Redesigning an antibody Fv against a mycobacterial DUF732 protein, one round at a time

The target is a DUF732 domain-containing protein from Mycobacteriaceae, with this sequence: MFSRLTTASAIVAAALGSTLALSTGTATASPAQDEQFANILTQLDIPHESPEQAATLGNHICRLLAENGAAGPNPVPVVRGVVTTLTNGGLEKGQAVQVMRASAAIYCPQFGSVMGR
The starting design is an antibody Fv, numbered sequentially along each chain: VH: QVQLVQSGAEVKKPGASVKVSCKASGYTFTDSIMNWVRQAPGQGLEWMGLIDPEDGVTNYAQKLQGRVTMTTDTSTSTAYMELRSLRSDDTAVYYCARRSLRNKSLYWGQGTLVTVSS VL: DIQMTQSPSSLSASVGDRVTITCKASQNIFFFLGWYQQKPGKAPKRLIYSATKLASGVPSRFSGSGSGTEFTLTISNLQPEDFATYYCQQLFDLPHTFGQGTKLEIK

Modelled complex:
């Protein structure tokens, strides 16, 4: 299930890497990024009513990663815990992994390396 | 068909520990997350925590952190919730609840009354 | 912790009525909300998951609506077996808190 990256996830990473330096700040959440994230939710069959609402989920996932110590010495249990939280919330495990990866790629790229492949 | 059968009622003194079991049948035990929820007499539902039997990942309510341990035994398809340093306000019915990762179903055990009294 | 506030705390209604129960979250919880029915002496039963989706085996007279911070459970054509206490639960952030409950009495 972890290998199922959507085209939208790949698109998001490429778009972030190729955008003009609009995102000079660390908080690079912009209307375009919110729309990219919303498109990923659509591809994952995760309901949302607007790009702004979708972004709330992405930022929340980043908050879970940060607050539980994904930047610390033991990030693997943190990543697993986020997936478990999302699946207990009603996502399928594959959806949870993919939305977590997309959230990191768009809203907290410092955690991208701890997601694994 | 899915069944969750919990261990019987227990009477404990303050300071003791209790371990409630929840034996699962009718599904692949590792394809679900086990939640624990308690309800004090006349009160609402309180989420205690969860465990994923696939990898042992747990999350506990902060007010119970340090006093609760949730475990599984996959060979017997049984989940356990242990609560230590019992107080009188831990008197409650304790439920296990299985959330399916596959079909969104949620099944509850019958409940286990734990009474803590001096 | 995310606080879940239900209203009303109790209500009385007649068979055949339409009733609504509201649940408000202290912050945006997206669609991560469940509705539960509990009869005295019994384990809870989930009615609604993901805010709006009817759980298997639940009569279609139950429906859920809302997203974000405000959610509603509606029971149409109220039946005698619907006498129970109803809870919402948020599943957006830990701890996955419940609302305080709404007691529905049939008159």
């Amino acid at each position: 299930m972890f290998s199922r990256l959507t085209t939208a996830s790949a698109i998001v990473a490429a778009a972030l890497g190729s955008t003009l330096a609009l995102s000079t700040g660390t908080a690079t959440a912009s209307p375009a990024q919110d729309e990219q994230f919303a498109n990923i939710l659509t591809q994952l069959d995760i309901p949302h009513e607007s790009p702004e609402q979708a972004a709330t989920l992405g930022n929340h996932i980043c908050r879970l990663l940060a607050e539980n110590g994904a930047a610390g010495p033991n990030p693997v249990p943190v990543v697993r815990g986020v997936v478990t939280t999302l699946t207990n919330g009603g996502l399928e495990k594959g959806q949870a992994v993919q939305v977590m990866r997309a959230s990191a790629a768009i809203y907290c790229p410092q955690f991208g390396s701890v997601m694994g492949r | 068909q899915v069944q969750l059968v919990q261990s019987g009622a227990e009477v404990k003194k303050p300071g003791a520990s209790v371990k409630v079991s929840c034996k699962a049948s009718g599904y692949t035990f590792t394809d679900s997350i086990m939640n624990w929820v308690r309800q004090a007499p006349g009160q609402g539902l309180e989420w205690m925590g969860l465990i994923d039997p696939e990898d042992g990942v747990t999350n506990y309510a902060q007010k119970l952190q340090g006093r609760v341990t949730m475990t599984t035994d996959t060979s017997t398809s049984t989940a356990y919730m242990e609560l230590r340093s019992l107080r009188s306000d831990d008197t409650a019915v304790y439920y296990c609840a299985r959330r399916s990762l596959r079909n969104k179903s949620l099944y509850w055990g019958q409940g286990t009354l734990v009474t803590v009294s001096s | 912790d995310i606080q879940m506030t239900q209203s009303p705390s109790s209500l009385s209604a007649s068979v055949g009525d339409r009733v609504t129960i509201t649940c408000k979250a202290s912050q945006n919880i997206f669609f991560f909300l469940g509705w539960y029915q509990q009869k005295p002496g019994k384990a809870p039963k989930r009615l609604i998951y993901s805010a709006t989706k009817l759980a298997s085996g639940v009569p279609s007279r139950f429906s859920g609506s809302g997203s974000g911070t405000e959610f509603t459970l509606t029971i149409s054509n109220l039946q005698p077996e619907d006498f129970a206490t109803y809870y919402c639960q948020q599943l957006f952030d830990l701890p996955h808190t419940f609302g305080q409950g709404t007691k529905l009495e049939i008159k």
Structures and outcomes here are computed, not measured: each change in binding reflects how a structure prediction model scored that variant's interface.

The first round took heavy-chain N35, in CDR-H1, and made the mutation N to H at position 35. The asparagine had hydrogen-bonded to the target's N88, a helix residue. The change was predicted to impair binding severely, so the starting design remained the baseline. The model settled on no trustworthy pose for H35, so its contacts cannot be read. A likely reason is size: histidine is bulkier than asparagine and may not fit the same place beside N88.

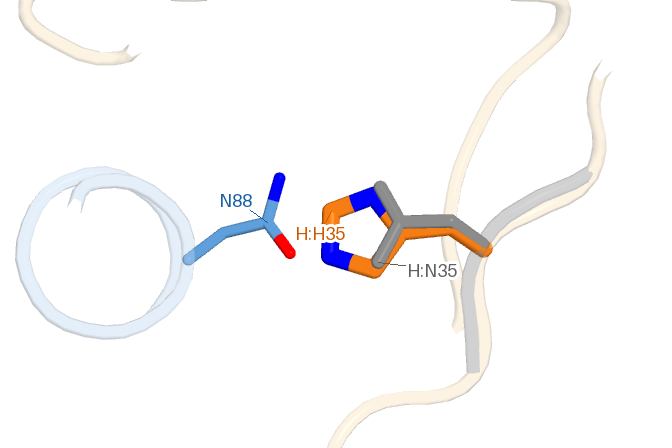
Heavy-chain N to H at position 35 near the target's N88, with the old side chain in gray, the new one in orange and the target in blue; the variant is laid onto the earlier design's pose. Each close-up shows one of several predicted models, with close polar atoms joined by dashes; the text counts only contacts that most of the models share.

Round two moved to CDR-H3, with N to S at heavy-chain position 103. The asparagine had made no steady contact with the target. Predicted binding was essentially unchanged, and the baseline stayed as it was. S103 made no steady contact either, although heavy-chain I33 now also rested against the target's T84. A side chain that does not reach the target probably has little to lose when it is trimmed.

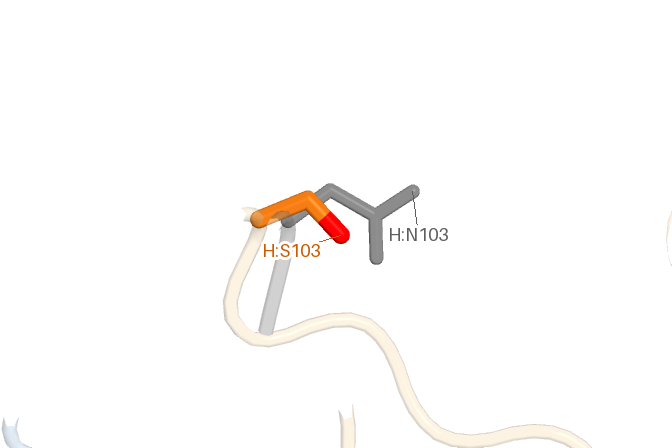
Heavy-chain N to S at position 103, with no target residue close enough to be drawn.

Two mutations came together in round three: N to E at heavy-chain position 59, in CDR-H2, and D to H at light-chain position 93, in CDR-L3. N59 had only brushed the target's T85, while D93 had sat against the target's H60. The pair was predicted to impair binding, and the baseline was kept. E59 had no steady contact, and H93 made only slight contact with H60. Light-chain F92 also lost its backbone hydrogen bond to H60, and light-chain F30 lost its contact with A54. Weaker contact around H60 may explain the result, but the round cannot say which mutation was responsible.

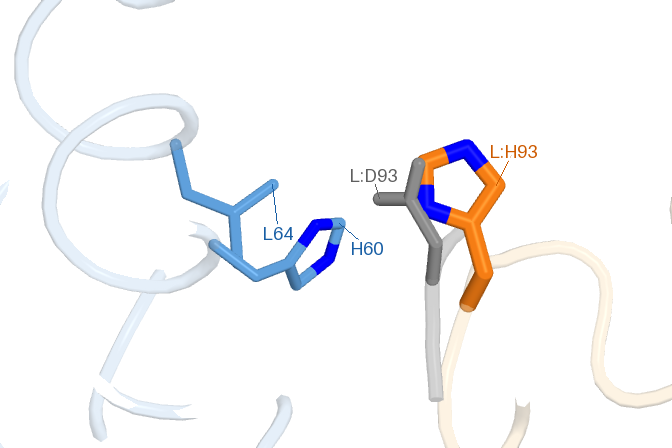
Light-chain D to H at position 93, near the target's H60 and L64.

Round four returned to CDR-H2 with D to N at heavy-chain position 52. The aspartate had lain close to the target's T84 and K93 without firm contact with either. This mutation was predicted to improve binding, and N52 became part of the baseline. The new side chain hydrogen-bonded to T84, which is the likely source of the gain. An uncharged amide appears to serve better here than a negative charge, even with a lysine nearby.

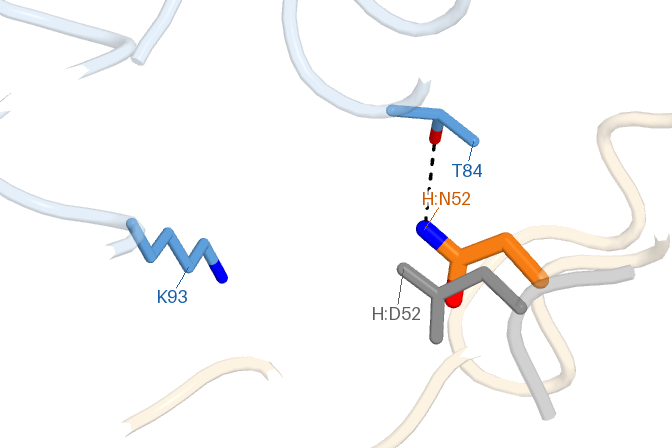
Heavy-chain D to N at position 52, beside the target's T84 and K93.

Next came H to L at light-chain position 96, in CDR-L3. The histidine had both hydrogen-bonded to the target's N88 and rested against it. Binding was predicted to suffer a large loss, and H96 was retained. L96 scarcely met N88, and contacts nearby went too: heavy-chain L50 and V57 both left T84, and light-chain L94 left T85. Leucine's side chain cannot hydrogen-bond, so it probably left the polar N88 without a partner.

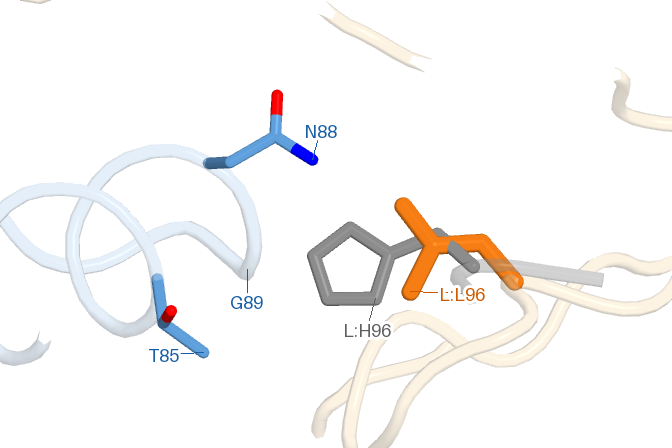
Light-chain H to L at position 96, with the target's T85, N88 and G89.

Round six paired two CDR-H2 mutations on the heavy chain, L to E at position 50 and D to P at position 55. L50 had nestled against the target's T84 and N88, and D55 against R80. Together they were predicted to impair binding severely, and neither was kept. The whole pose shifted. E50 had little contact with N88, P55 moved to P77, and heavy-chain I33 and N35 lost their contacts with T87 and N88. A few new contacts formed elsewhere, including a hydrogen bond from heavy-chain K104 to the backbone of T87. Putting a charge where a greasy side chain had been is a plausible cost, but the two changes were not tested apart.

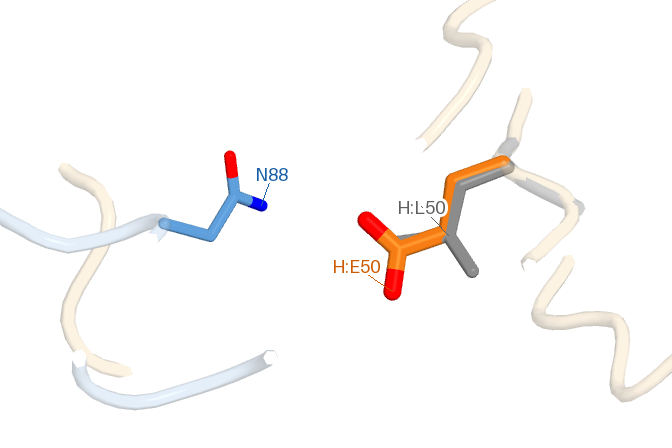
Heavy-chain L to E at position 50, near the target's N88, with the old binder laid onto the new pose.

Position 50 came up again in round seven, this time as L to Q, alongside H to F at light-chain position 96. As before, L50 had touched T84 and N88, and H96 had both touched and hydrogen-bonded to N88. The double mutant was predicted to bind far less well, and the baseline stood. Q50 did hydrogen-bond to N88, and F96 still lay against that residue. However, heavy-chain I33 lost T87 and N88, and heavy-chain V57 lost T84. Phenylalanine keeps an aromatic ring but cannot replace histidine's hydrogen bond, which may be part of the problem; the share owed to each mutation is unknown.

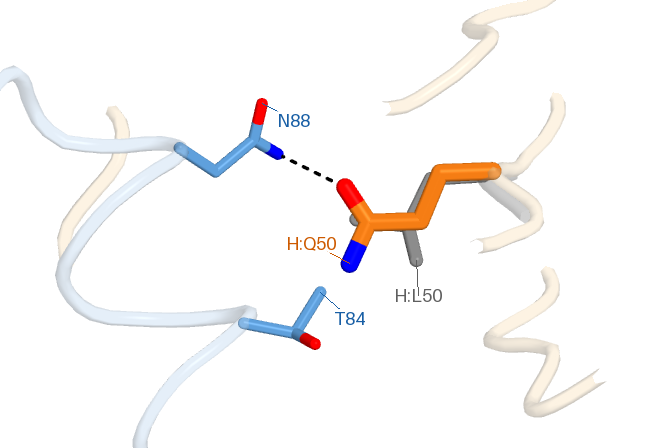
Heavy-chain L to Q at position 50, with the target's T84 and N88.

Round eight tested L to I at light-chain position 91, in CDR-L3. The leucine had rested against the target's G89, at the end of a helix. Despite the close similarity of the two residues, the mutation was predicted to impair binding greatly, and L91 stayed. The model gave no pose for I91 that could be trusted, so the contacts do not explain the loss. Isoleucine is as greasy as leucine but branches differently, so shape may matter here.

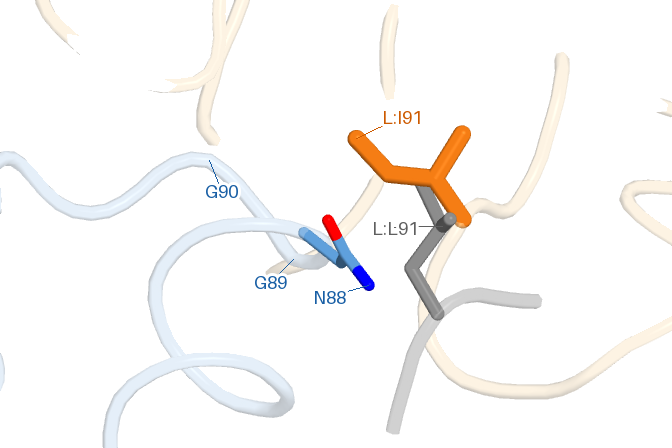
Light-chain L to I at position 91, near the target's N88, G89 and G90.

The same leucine was then changed from L to Y at position 91. Its contact was still the one with G89. Once more the predicted effect was a severe loss of binding, and the leucine was kept. Again there was no reliable pose to inspect. Tyrosine is much larger than leucine, so crowding is a reasonable guess, though no more than that.

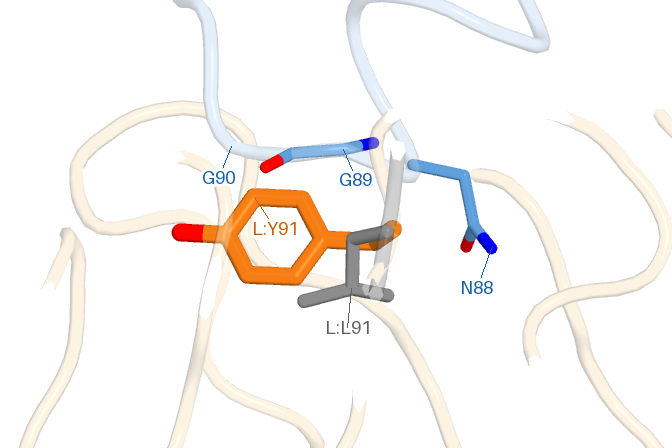
Light-chain L to Y at position 91, near the target's N88, G89 and G90, with the variant laid onto the earlier design's pose.

Round ten went back to CDR-H3 for R to H at heavy-chain position 102. The arginine had hovered near the target's E92, a loop residue, with little real contact. Predicted binding came out about level, and R102 remained in the baseline. H102 formed a hydrogen bond to E92, but heavy-chain L50 lost its contact with T84 and heavy-chain L101 lost T87. The new bond may simply have been offset by those losses.

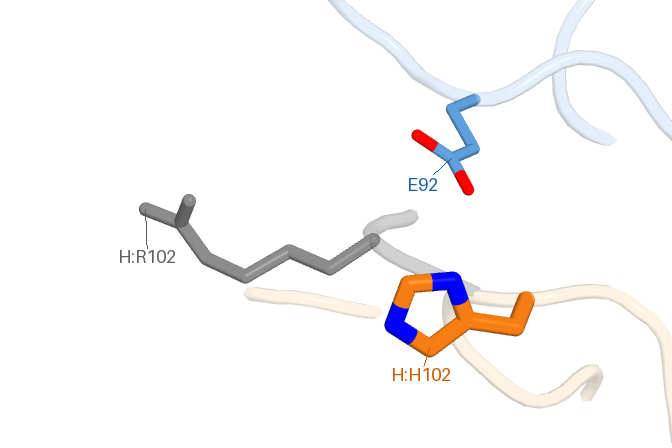
Heavy-chain R to H at position 102, near the target's E92, with the old binder laid onto the new pose.

In round eleven the mutation was F to S at light-chain position 92, in CDR-L3. The phenylalanine had lain against the target's H60 and hydrogen-bonded to it through its own backbone. The model predicted improved binding, and S92 entered the baseline. The serine side chain now hydrogen-bonded to H60. Around it, light-chain F30 moved from Q53 onto H60, and light-chain D93 hydrogen-bonded to H60 as well. A small polar side chain probably suits this histidine better than a large greasy one, partly by leaving room for its neighbors.

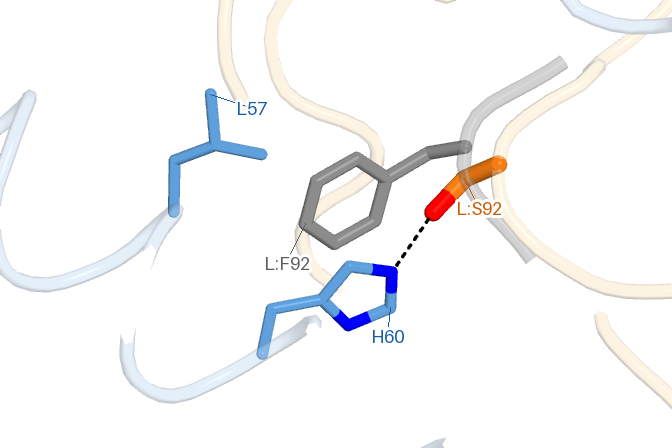
Light-chain F to S at position 92, with the target's L57 and H60.

Round twelve made the mutation R to K at heavy-chain position 99, in CDR-H3. The arginine side chain had hydrogen-bonded to the backbone of the target's N88 and rested against the same residue. Binding was predicted to improve, and K99 was carried forward. The lysine made the same listed contacts as the arginine, so the contacts do not account for the gain. What can be said is that the positive charge was kept on a different side chain.

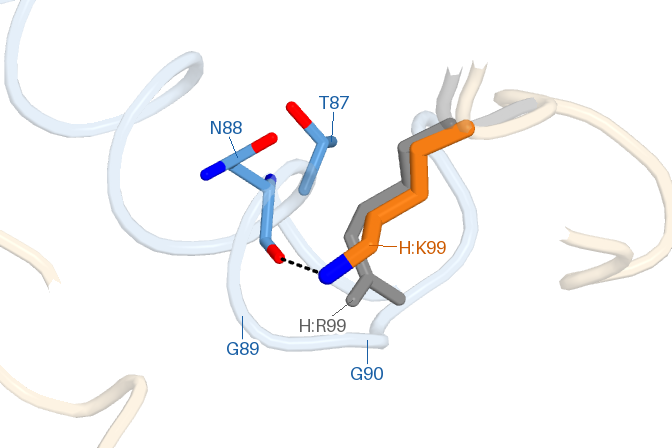
Heavy-chain R to K at position 99, near the target's T87, N88, G89 and G90.

Round thirteen tried F to N at light-chain position 31, in CDR-L1. The phenylalanine had covered the target's I46, P47 and L91, a greasy patch formed by loops. Predicted binding was nearly the same, and F31 stayed in the baseline. N31 kept only a slight touch on P47. Elsewhere, heavy-chain K104 gained a hydrogen bond to the backbone of G90, and light-chain F32 reached L91, while light-chain F30 gave up T56 and H60 for Q53. Contacts made by other residues may have made up for the lost greasy surface.

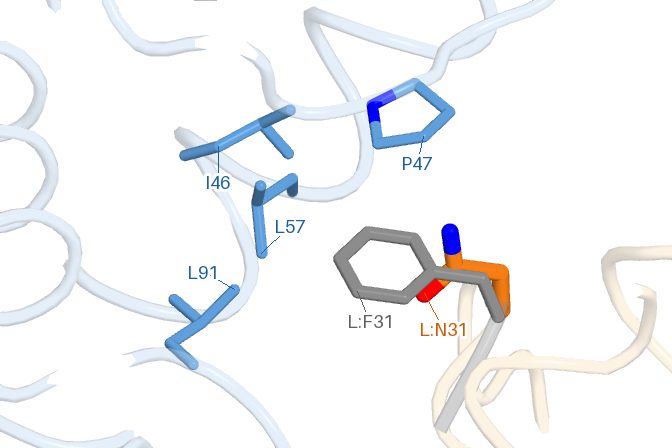
Light-chain F to N at position 31, with the target's I46, P47, L57 and L91.

Two neighbors in CDR-H3 changed together in round fourteen: R to Y at heavy-chain position 102 and N to S at position 103. Both old residues had made only slight contact with the target's E92. The pair was predicted to improve binding, and both mutations joined the baseline. Y102 now lay against the target's K93, while S103 still just grazed E92. Heavy-chain K104 gained a hydrogen bond to the backbone of G90, although light-chain S67 lost E49 and light-chain D93 lost its bond to H60. The tyrosine's broad ring against the lysine is a likely contributor, since N103S alone had made little difference in an earlier background, but Y102 was never tested by itself.

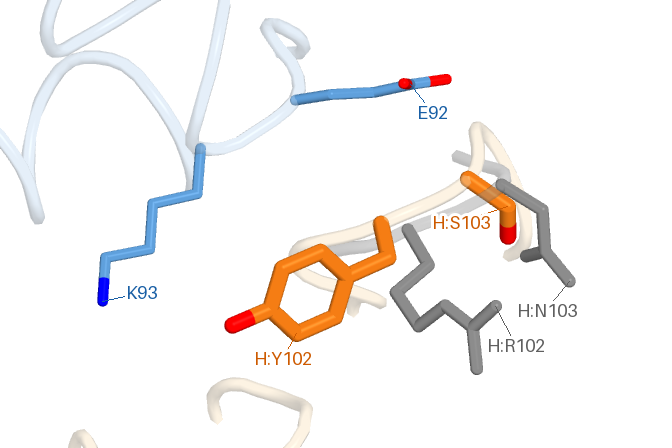
Heavy-chain R to Y at position 102 and N to S at position 103, with the target's E92 and K93.

Round fifteen revisited heavy-chain position 99, now as K to N. The lysine had been resting against the target's N88. The mutation was predicted to impair binding severely, and K99 was retained. N99 did hydrogen-bond to the backbone of T87 and N88. Meanwhile heavy-chain L101 lost its backbone bond with K93, Y102 came away from K93, and K104 came away from E92. Asparagine is shorter and uncharged, and its new bonds evidently did not make up for what the rest of the loop lost.

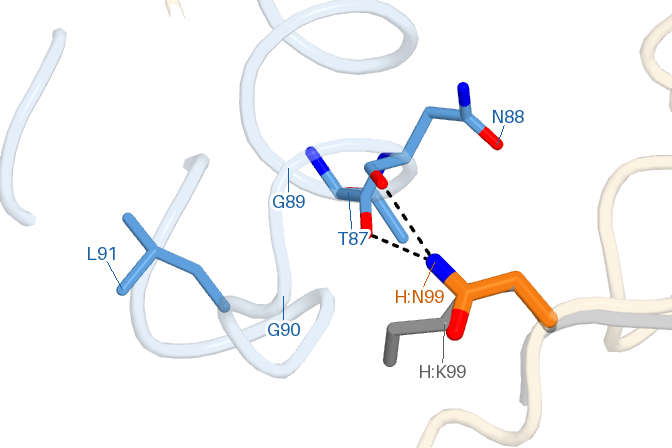
Heavy-chain K to N at position 99, near the target's T87, N88, G89, G90 and L91.

Round sixteen made the mutation L to D at light-chain position 94, in CDR-L3. The leucine had pressed against the target's T85, on a helix. Binding was predicted to weaken, and L94 stayed. D94 had little contact with T85, though light-chain S67 regained its hydrogen bond to E49. The small, charged aspartate probably could not replace leucine's greasy contact.

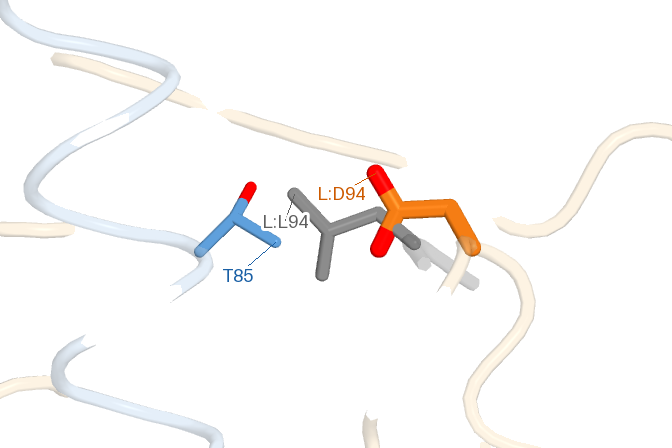
Light-chain L to D at position 94, beside the target's T85.

Round seventeen changed light-chain position 32, in CDR-L1, from F to T. The phenylalanine had sat against the target's L57, L86 and G89. The predicted result was a large loss of binding, and F32 was kept. T32 made only marginal contact with G89. Hydrogen bonds from light-chain S67 to E49 and light-chain D93 to H60 appeared, but they did not rescue the variant. Threonine is probably too small to cover the two leucines.

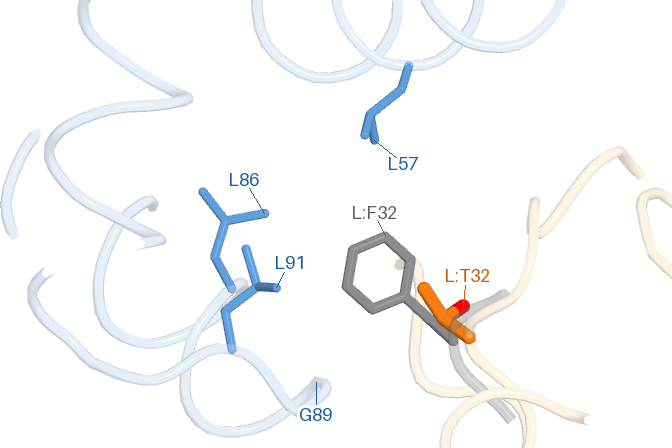
Light-chain F to T at position 32, with the target's L57, L86, G89 and L91.

The best design overall was therefore the one from round fourteen. It carries D52N, R99K, R102Y and N103S in the heavy chain and F92S in the light chain, and it is predicted to bind far better than the starting design: VH: QVQLVQSGAEVKKPGASVKVSCKASGYTFTDSIMNWVRQAPGQGLEWMGLINPEDGVTNYAQKLQGRVTMTTDTSTSTAYMELRSLRSDDTAVYYCARKSLYSKSLYWGQGTLVTVSS VL: DIQMTQSPSSLSASVGDRVTITCKASQNIFFFLGWYQQKPGKAPKRLIYSATKLASGVPSRFSGSGSGTEFTLTISNLQPEDFATYYCQQLSDLPHTFGQGTKLEIK

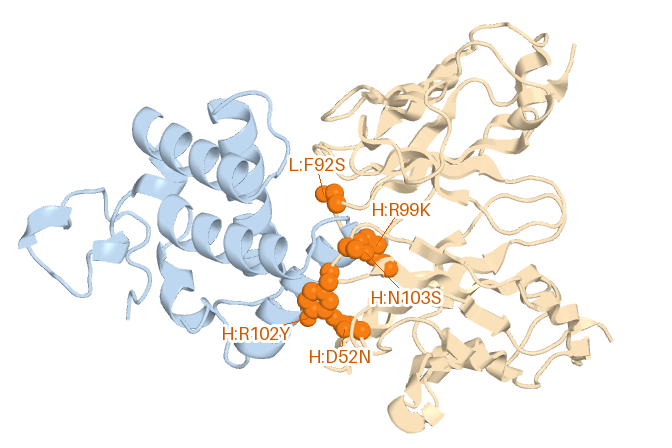
The whole final complex, with the target in pale blue, the binder in pale orange and the side chains that differ from the start as orange spheres.

What does this target want from a binder? The predictions favor building around N88. Heavy-chain N35 and light-chain H96 both hydrogen-bond to it, and replacing N35 with histidine or H96 with leucine was costly. Phenylalanine at 96 also failed, though only alongside a change at position 50. Heavy-chain position 99, next to the same residue, favors a long, positively charged side chain: lysine scored better than arginine, and asparagine far worse.

Greasy side chains are favored where the target offers greasy or compact surface. Light-chain F32 covers L57 and L86, L94 meets T85, and L91 meets G89, where neither isoleucine nor tyrosine was tolerated. Heavy-chain L50, against T84 and N88, probably belongs with them, but glutamate and glutamine were each tried there only with a second mutation. Light-chain F31 looks less critical, since asparagine scored about the same.

At the edges, small polar groups did well: asparagine at heavy-chain 52 for T84, and serine at light-chain 92 for H60. Near K93, the predictions favor tyrosine at heavy-chain 102, with the caution that it arrived together with S103. The final model also shows heavy-chain E54 and light-chain D93 in salt bridges with K93 and R63. Neither was tested alone, so keeping those negative charges is a sensible default, not a demonstrated rule.

The changes to avoid are those that take away N88's hydrogen-bonding partners, shrink or charge the greasy contacts, or reshape light-chain position 91. A new hydrogen bond is not enough by itself: Q50 and N99 each formed one in variants that were predicted to bind far less well.